The target was Cupin 2 conserved barrel domain-containing protein from Aspergillaceae.

Target sequence: MLHSIRRSKNTPARLRHASTRRVEGRERMAAETYPIGTRGECERLVRDWGFRNVFTWSDGSNAHYPPHRHGGLTTHLIIRGSMTVTYPEDNASLHGGEVKKETHGVGARVDVPAGKLHEVWMGDGGCEYVIGE

Starting nanobody binder, numbered sequentially along its chain: QVQLVESGGGLVQAGGSLRLSCAASGFTVSSYSMAWYRQAPGKEREWVAAINGGDGTTRYADSVKGRFTISRDNAKNTVYLQMNSLKPEDTAVYYCNVRIIEYDYWLKSYWGQGTQVTVSA

Predicted starting complex, target first:
């Protein structure tokens, strides 16, 4: 079961929703990238962020998660491949119906707030990531 | 109701083989990505292998690649982990897992109870 407690190194971004500082799409790829070591080191890093349930997940080429929600704040630390995310509610309310997709690579932290609807595609090489909840 | 039941664990000497089974009910195994994890005493749970529900592509942790094979039997609604060339370091409780988007849009993760594998030197 995915459950999470939010934590972040960047205090302003953590206080906004307990995650790292964020700007529109492209800067998320560049704004903060964590060094990626072993799976164990990455899982320890995510635990140090304050998440209780921490585990690694791997998806294959072009895996697709249709729109869905998590019960609590959920973080994803990408350790291999890439992940593309869109937020249908933001697309409707903030972007005039335009679908805005954000692609995240190795070292990115992707936080999804409790209950927020999101849709995800994994890259051509798949994606491996550490989940914190 | 979704359930996962692991079986096939046991005691085996180093170099030996075991096949684990994860019998699933409440969903069709070919429709969802599924994974095996393991947890040794005093350690955190670690990902071992996964099979993609879409195209059936498989992935493996580096520590088991070439020795373990994940597969599925759709008629029996069961996922397998064939473990060859076992090492004492493979000693752990092995769990299978599925993540399902339910019709109210909530992603839910289901785990089995686990099956013990013990590899003696």
């Amino acid at each position: 079961m995915l459950h999470s407690i939010r934590r972040s190194k960047n205090t302003p971004a953590r206080l906004r929703h307990a995650s790292t500082r964020r700007v529109e799409g492209r800067e998320r790829m560049a704004a903060e990238t964590y060094p990626i070591g072993t799976r164990g080191e990455c899982e320890r890093l995510v635990r140090d962020w304050g998440f209780r349930n921490v585990f690694t997940w791997s998806d294959g080429s072009n895996a697709h998660y249709p729109p869905h929600r998590h019960g609590g704040l959920t973080t994803h630390l990408i350790i291999r491949g890439s992940m593309t995310v869109t937020y249908p509610e933001d697309n409707a309310s903030l972007h005039g119906g335009e679908v805005k997709k954000e692609t995240h690579g190795v070292g990115a932290r992707v936080d999804v707030p409790a209950g927020k609807l999101h849709e995800v595609w994994m890259g051509d090489g798949g994606c491996e990531y550490v989940i914190g909840e | 109701q979704v359930q996962l039941v692991e079986s096939g664990g046991g005691l085996v000497q180093a170099g030996g083989s075991l096949r684990l089974s994860c019998a699933a009910s409440g969903f069709t195994v070919s429709s969802y990505s599924m994974a095996w994890y393991r947890q040794a005493p005093g350690k955190e749970r670690e990902w071992v292998a996964a099979i993609n529900g879409g195209d059936g592509t498989t992935r493996y942790a580096d520590s088991v690649k070439g020795r373990f094979t994940i597969s599925r039997d759709n008629a029996k609604n069961t996922v397998y982990l064939q473990m060859n060339s076992l090492k004492p370091e493979d000693t752990a409780v092995y769990y299978c897992n599925v993540r399902i988007i339910e019709y109210d849009y909530w992603l839910k993760s289901y785990w089995g109870q686990g099956t013990q594998v013990t590899v003696s030197a």

All structures were computed, and the effects on binding are predictions that have not been tested by experiment.

The first variant carried Y105N in the binder's CDR3 and was predicted to strengthen binding. The tyrosine had rested against target P67, H68 and L117. Asparagine gave up that packing but kept the hydrogen bond between its backbone and that of target R69. As the binder shifted, its R59 gained a hydrogen bond to target S58, while its N97 and R99 lost contacts with target W57 and Y129, respectively. The ring was apparently dispensable, although these exchanges do not clearly explain the gain. This variant became the parent.

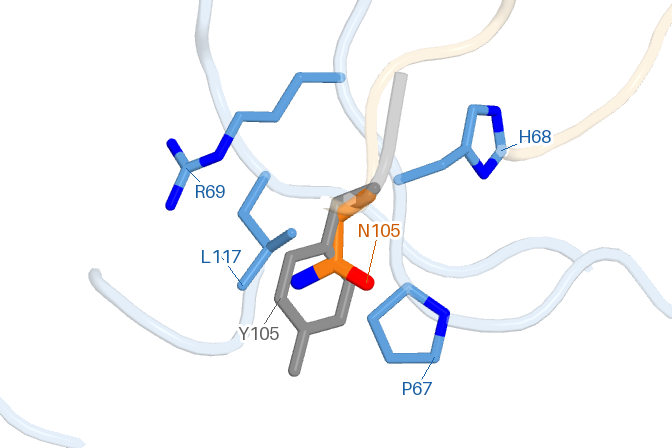
Binder mutation Y105N beside target P67, H68, R69 and L117, with the old side chain in gray, the new one in orange and target residues in blue. Throughout, dashed lines are the polar contacts of just the one model drawn; the description keeps to bonds found in a majority of the models.

S109K, also in CDR3, came out behind the parent in the prediction. The serine had made no consistent contact, whereas lysine formed a salt bridge with target E133 in a shifted pose. The new charge pair may not have repaid the cost of ordering and partly desolvating a long side chain. S109 was retained.

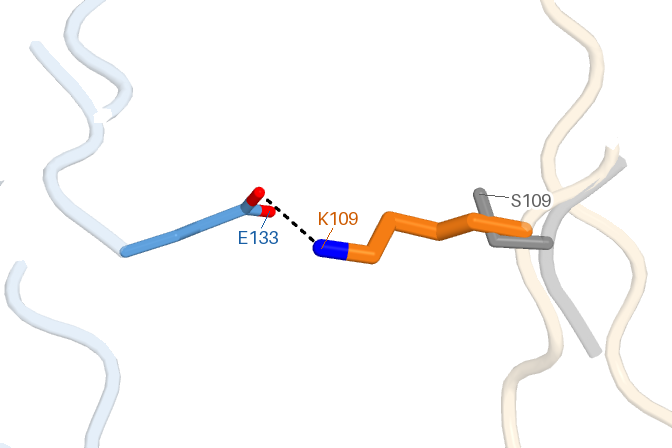
S109K and target E133, with the parent superimposed on the variant's pose.

With R59Y in CDR2, predicted binding was greatly reduced. The arginine had hydrogen-bonded to target S58 and lain against both S58 and R80, despite sharing the latter's positive charge. The tyrosine variant could not be placed reliably on the target, so its contacts were unknown. A rigid ring may have been unable to follow the path of the flexible arginine.

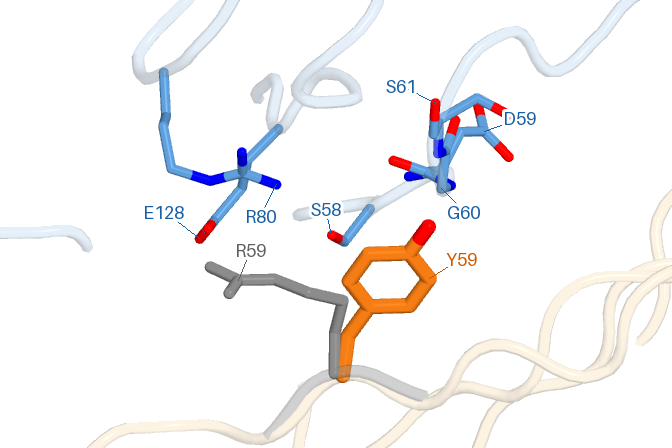
R59Y overlaid on the parent's pose, near target S58, D59, G60, R80 and E128.

The CDR3 mutation L107P made the nanobody much less likely to bind, by the model. Leucine had contacted target H68 and H70 while its backbone hydrogen-bonded to that of R69. No dependable binding mode emerged with proline. Because proline lacks an amide hydrogen and restricts backbone angles, it probably disrupted this pairing as well as removing the leucine's packing.

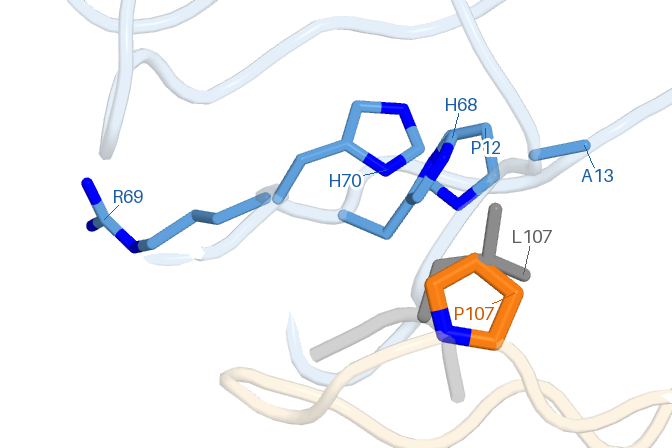
L107P with target P12, A13, H68, R69 and H70.

I101L, in the same loop, was predicted to weaken binding severely. Isoleucine had sat against target P66 and H68, and leucine left the binder's placement uncertain. The two residues are equal in size but branch at different carbons, which suggests that shape mattered here beyond hydrophobicity. The parent still carried only Y105N.

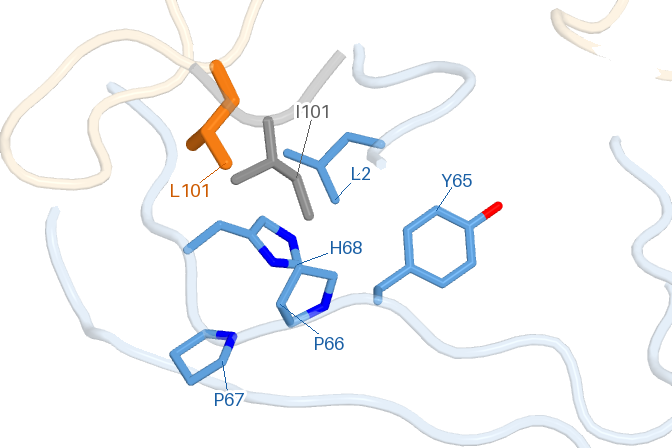
I101L among target L2, Y65, P66, P67 and H68.

In CDR1, S33A reduced predicted binding. Serine had only grazed target W57 and D59, whereas alanine packed against W57. The binder moved, bringing its A50 onto target W57, its N105 onto target L117 and its R99 into a salt bridge with target E133. In exchange, binder A35 left W57, and binder Y37 lost both its contact with target F55 and its hydrogen bond to the target T56 backbone. These losses seem to have outweighed the gains.

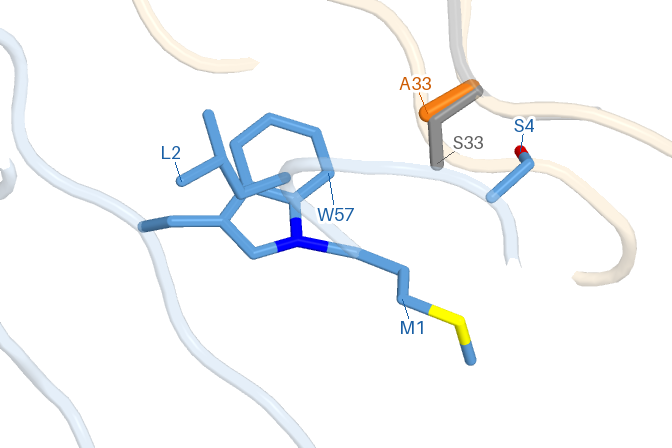
S33A near target M1, L2, S4 and W57, with the parent superimposed on the variant's pose.

The variant with W106Y in CDR3 came out far ahead in the prediction. Tryptophan had covered target R69, H70, G71 and G115, and tyrosine kept all but G115. In the adjusted pose, binder N97 regained target W57 and framework W111 met target F55, although binder Y37 lost W57. The smaller ring may have let the binder settle better against that target strand while still holding the loop. The new parent carried Y105N and W106Y.

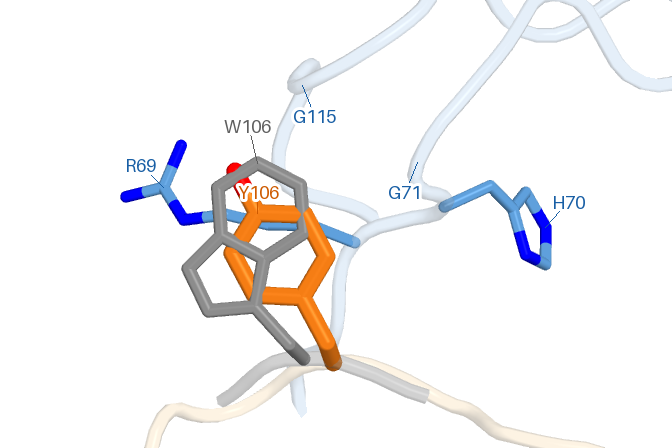
W106Y beside target R69, H70, G71 and G115.

Predicted binding was essentially unchanged by N52T in CDR2. Asparagine had lightly brushed target D59 and G60, and threonine made firmer contact with G60. The accompanying shift cost binder W47 its packing against target S58 and binder R59 its hydrogen bond to the same residue. The trade appeared to be even, and the mutation was not kept.

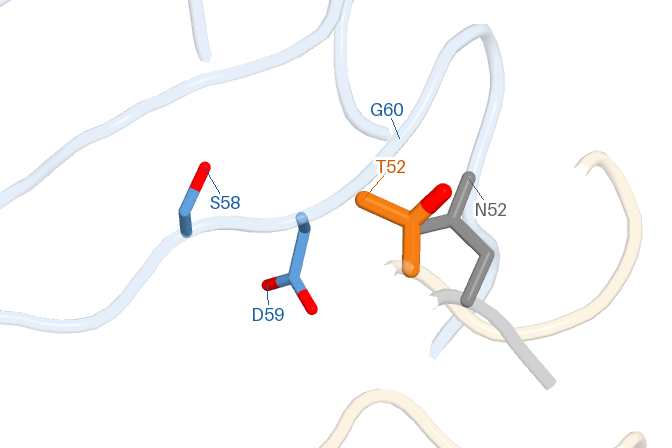
N52T with target S58, D59 and G60.

Y106G in CDR3 left the nanobody far less likely to bind, according to the model. Glycine removed the ring that had lain along target R69, H70 and G71, and no reliable complex was obtained. Both the lost packing and a more flexible loop could have contributed.

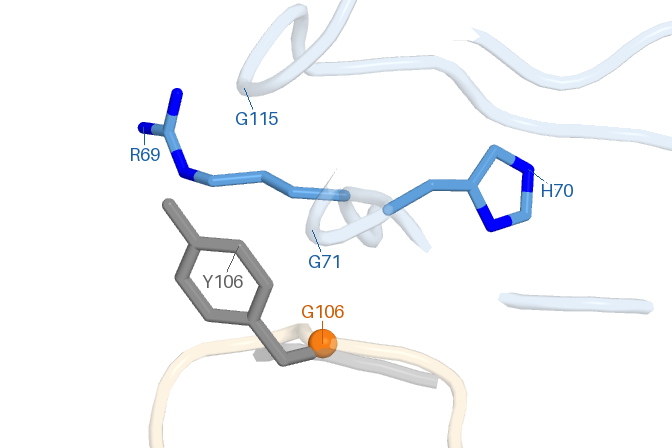
Y106G overlaid on the parent's pose, beside target R69, H70, G71 and G115.

R59F in CDR2 was predicted to weaken binding greatly. Phenylalanine packed along target S58, D59 and G60, replacing the arginine's hydrogen bond to S58 and removing its charge from beside target R80. As the pose changed, binder Y37 gained target W57, but binder I101 and W111 lost target Y65 and F55, respectively. Together with R59Y, this suggested that relieving charge repulsion could not compensate for putting an aromatic ring in place of a long, polar side chain.

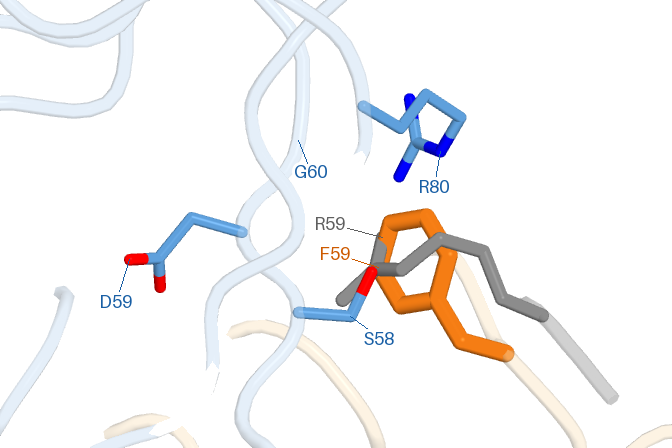
R59F near target S58, D59, G60 and R80.

The CDR3 variant R99N fell far behind the parent in the prediction. Arginine had lain against target W57 and hydrogen-bonded to target Y129, while the asparagine variant found no well-defined pose. Asparagine can also donate hydrogen bonds, but it was probably too short to serve both partners.

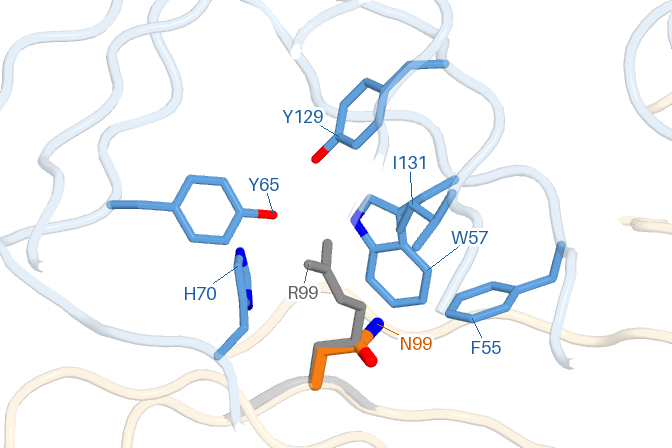
R99N overlaid on the parent's pose, among target F55, W57, Y65, Y129 and I131.

Y106S sharply reduced predicted binding. Where the CDR3 tyrosine had spanned target R69 through G71, serine scarcely reached R69. Binder Y37 gained packing against target T56, evidently too little to compensate. A hydroxyl group without the ring seemed insufficient.

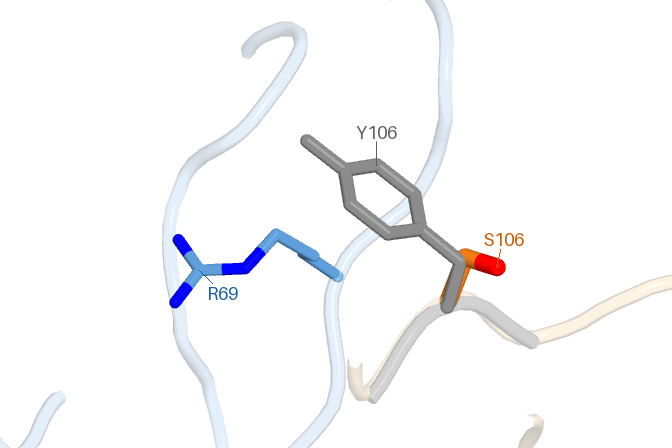
Y106S and target R69, with the parent superimposed on the variant's pose.

At the same position, Y106R was predicted to weaken binding by a wide margin. Arginine only skimmed target R69, H70 and G71, where tyrosine had packed closely, and its charge may have been unwelcome beside R69. Taken with glycine and serine, it suggested that this target loop favored a flat aromatic face, which length alone could not replace. Y106 stayed in the parent.

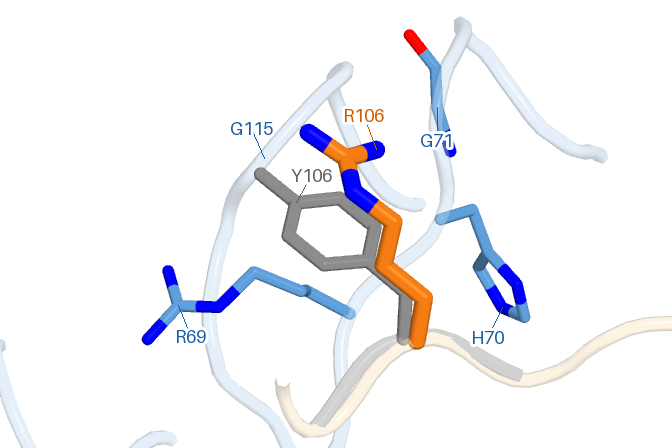
Y106R alongside target R69, H70, G71 and G115.

With S33Y in CDR1, the model made binding much less likely. Tyrosine turned the serine's glancing contact with target W57 into packing, but binder W111 lost target F55. Both alanine and tyrosine at position 33 had thus engaged W57 while a framework contact with F55 disappeared. That may be a poor trade, although the contacts do not fully explain the size of this decline.

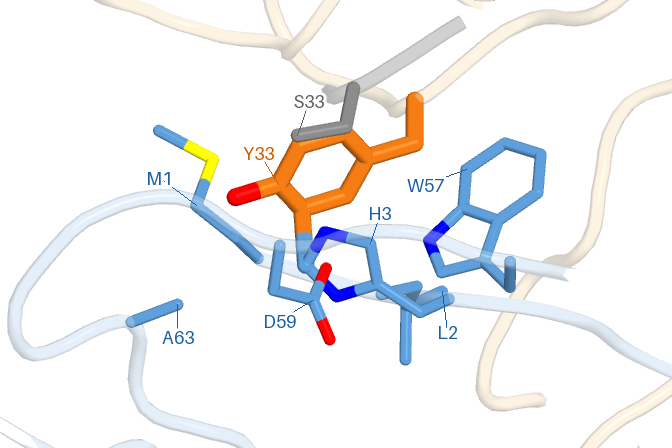
S33Y with target M1, L2, H3, W57, D59 and A63.

N52Y in CDR2 improved predicted binding. In place of the asparagine's marginal contacts, tyrosine lay along target S58, D59 and G60 and hydrogen-bonded to S58. The shifted pose brought binder R99 onto target F55 and placed binder R59 near the like charge of target R39. As with N52T, binder W47 and R59 lost their packing and hydrogen bond to S58, but tyrosine supplied both kinds of contact itself, which plausibly explains the difference. The mutation was kept.

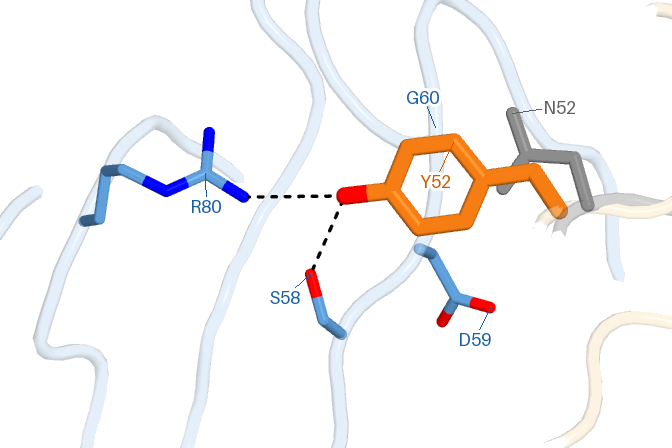
N52Y beside target S58, D59, G60 and R80.

The best design combined N52Y, Y105N and W106Y. It came out far ahead of the starting nanobody in the prediction, with a confidently modeled interface.

Final sequence: QVQLVESGGGLVQAGGSLRLSCAASGFTVSSYSMAWYRQAPGKEREWVAAIYGGDGTTRYADSVKGRFTISRDNAKNTVYLQMNSLKPEDTAVYYCNVRIIEYDNYLKSYWGQGTQVTVSA

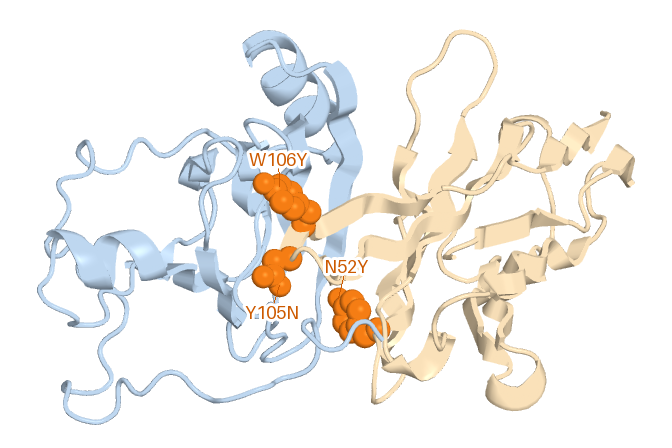
The final complex, with the target in pale blue, the binder in pale orange and the side chains of binder Y52, N105 and Y106 as orange spheres.

For this target, the predictions favored a CDR3 that paired with the backbone of target R69 through binder positions 105 and 107. Asparagine sufficed at 105, while leucine at 107 added packing against target Y65, H68 and H70. Position 106 called for an aromatic ring, preferably tyrosine, and 101 for the branching of isoleucine. A long arginine at 99 reached target F55, W57, Y129 and I131. In CDR2, the model preferred tyrosine at 52, against target S58 through G60, and arginine at 59, which in the final complex formed a salt bridge with target E128. The framework contributed too, with binder Y37, W47 and W111 on the target strand at F55 and T56, and binder E44 paired with target R47, though these positions were never varied.

The predictions disfavored proline at binder position 107, glycine, serine or arginine at 106, leucine at 101, asparagine at 99, aromatic rings at 59, lysine at 109, and alanine or tyrosine at 33. Several of these made an attractive new contact and still reduced predicted binding, so each local gain had to be weighed against its effect on the whole interface.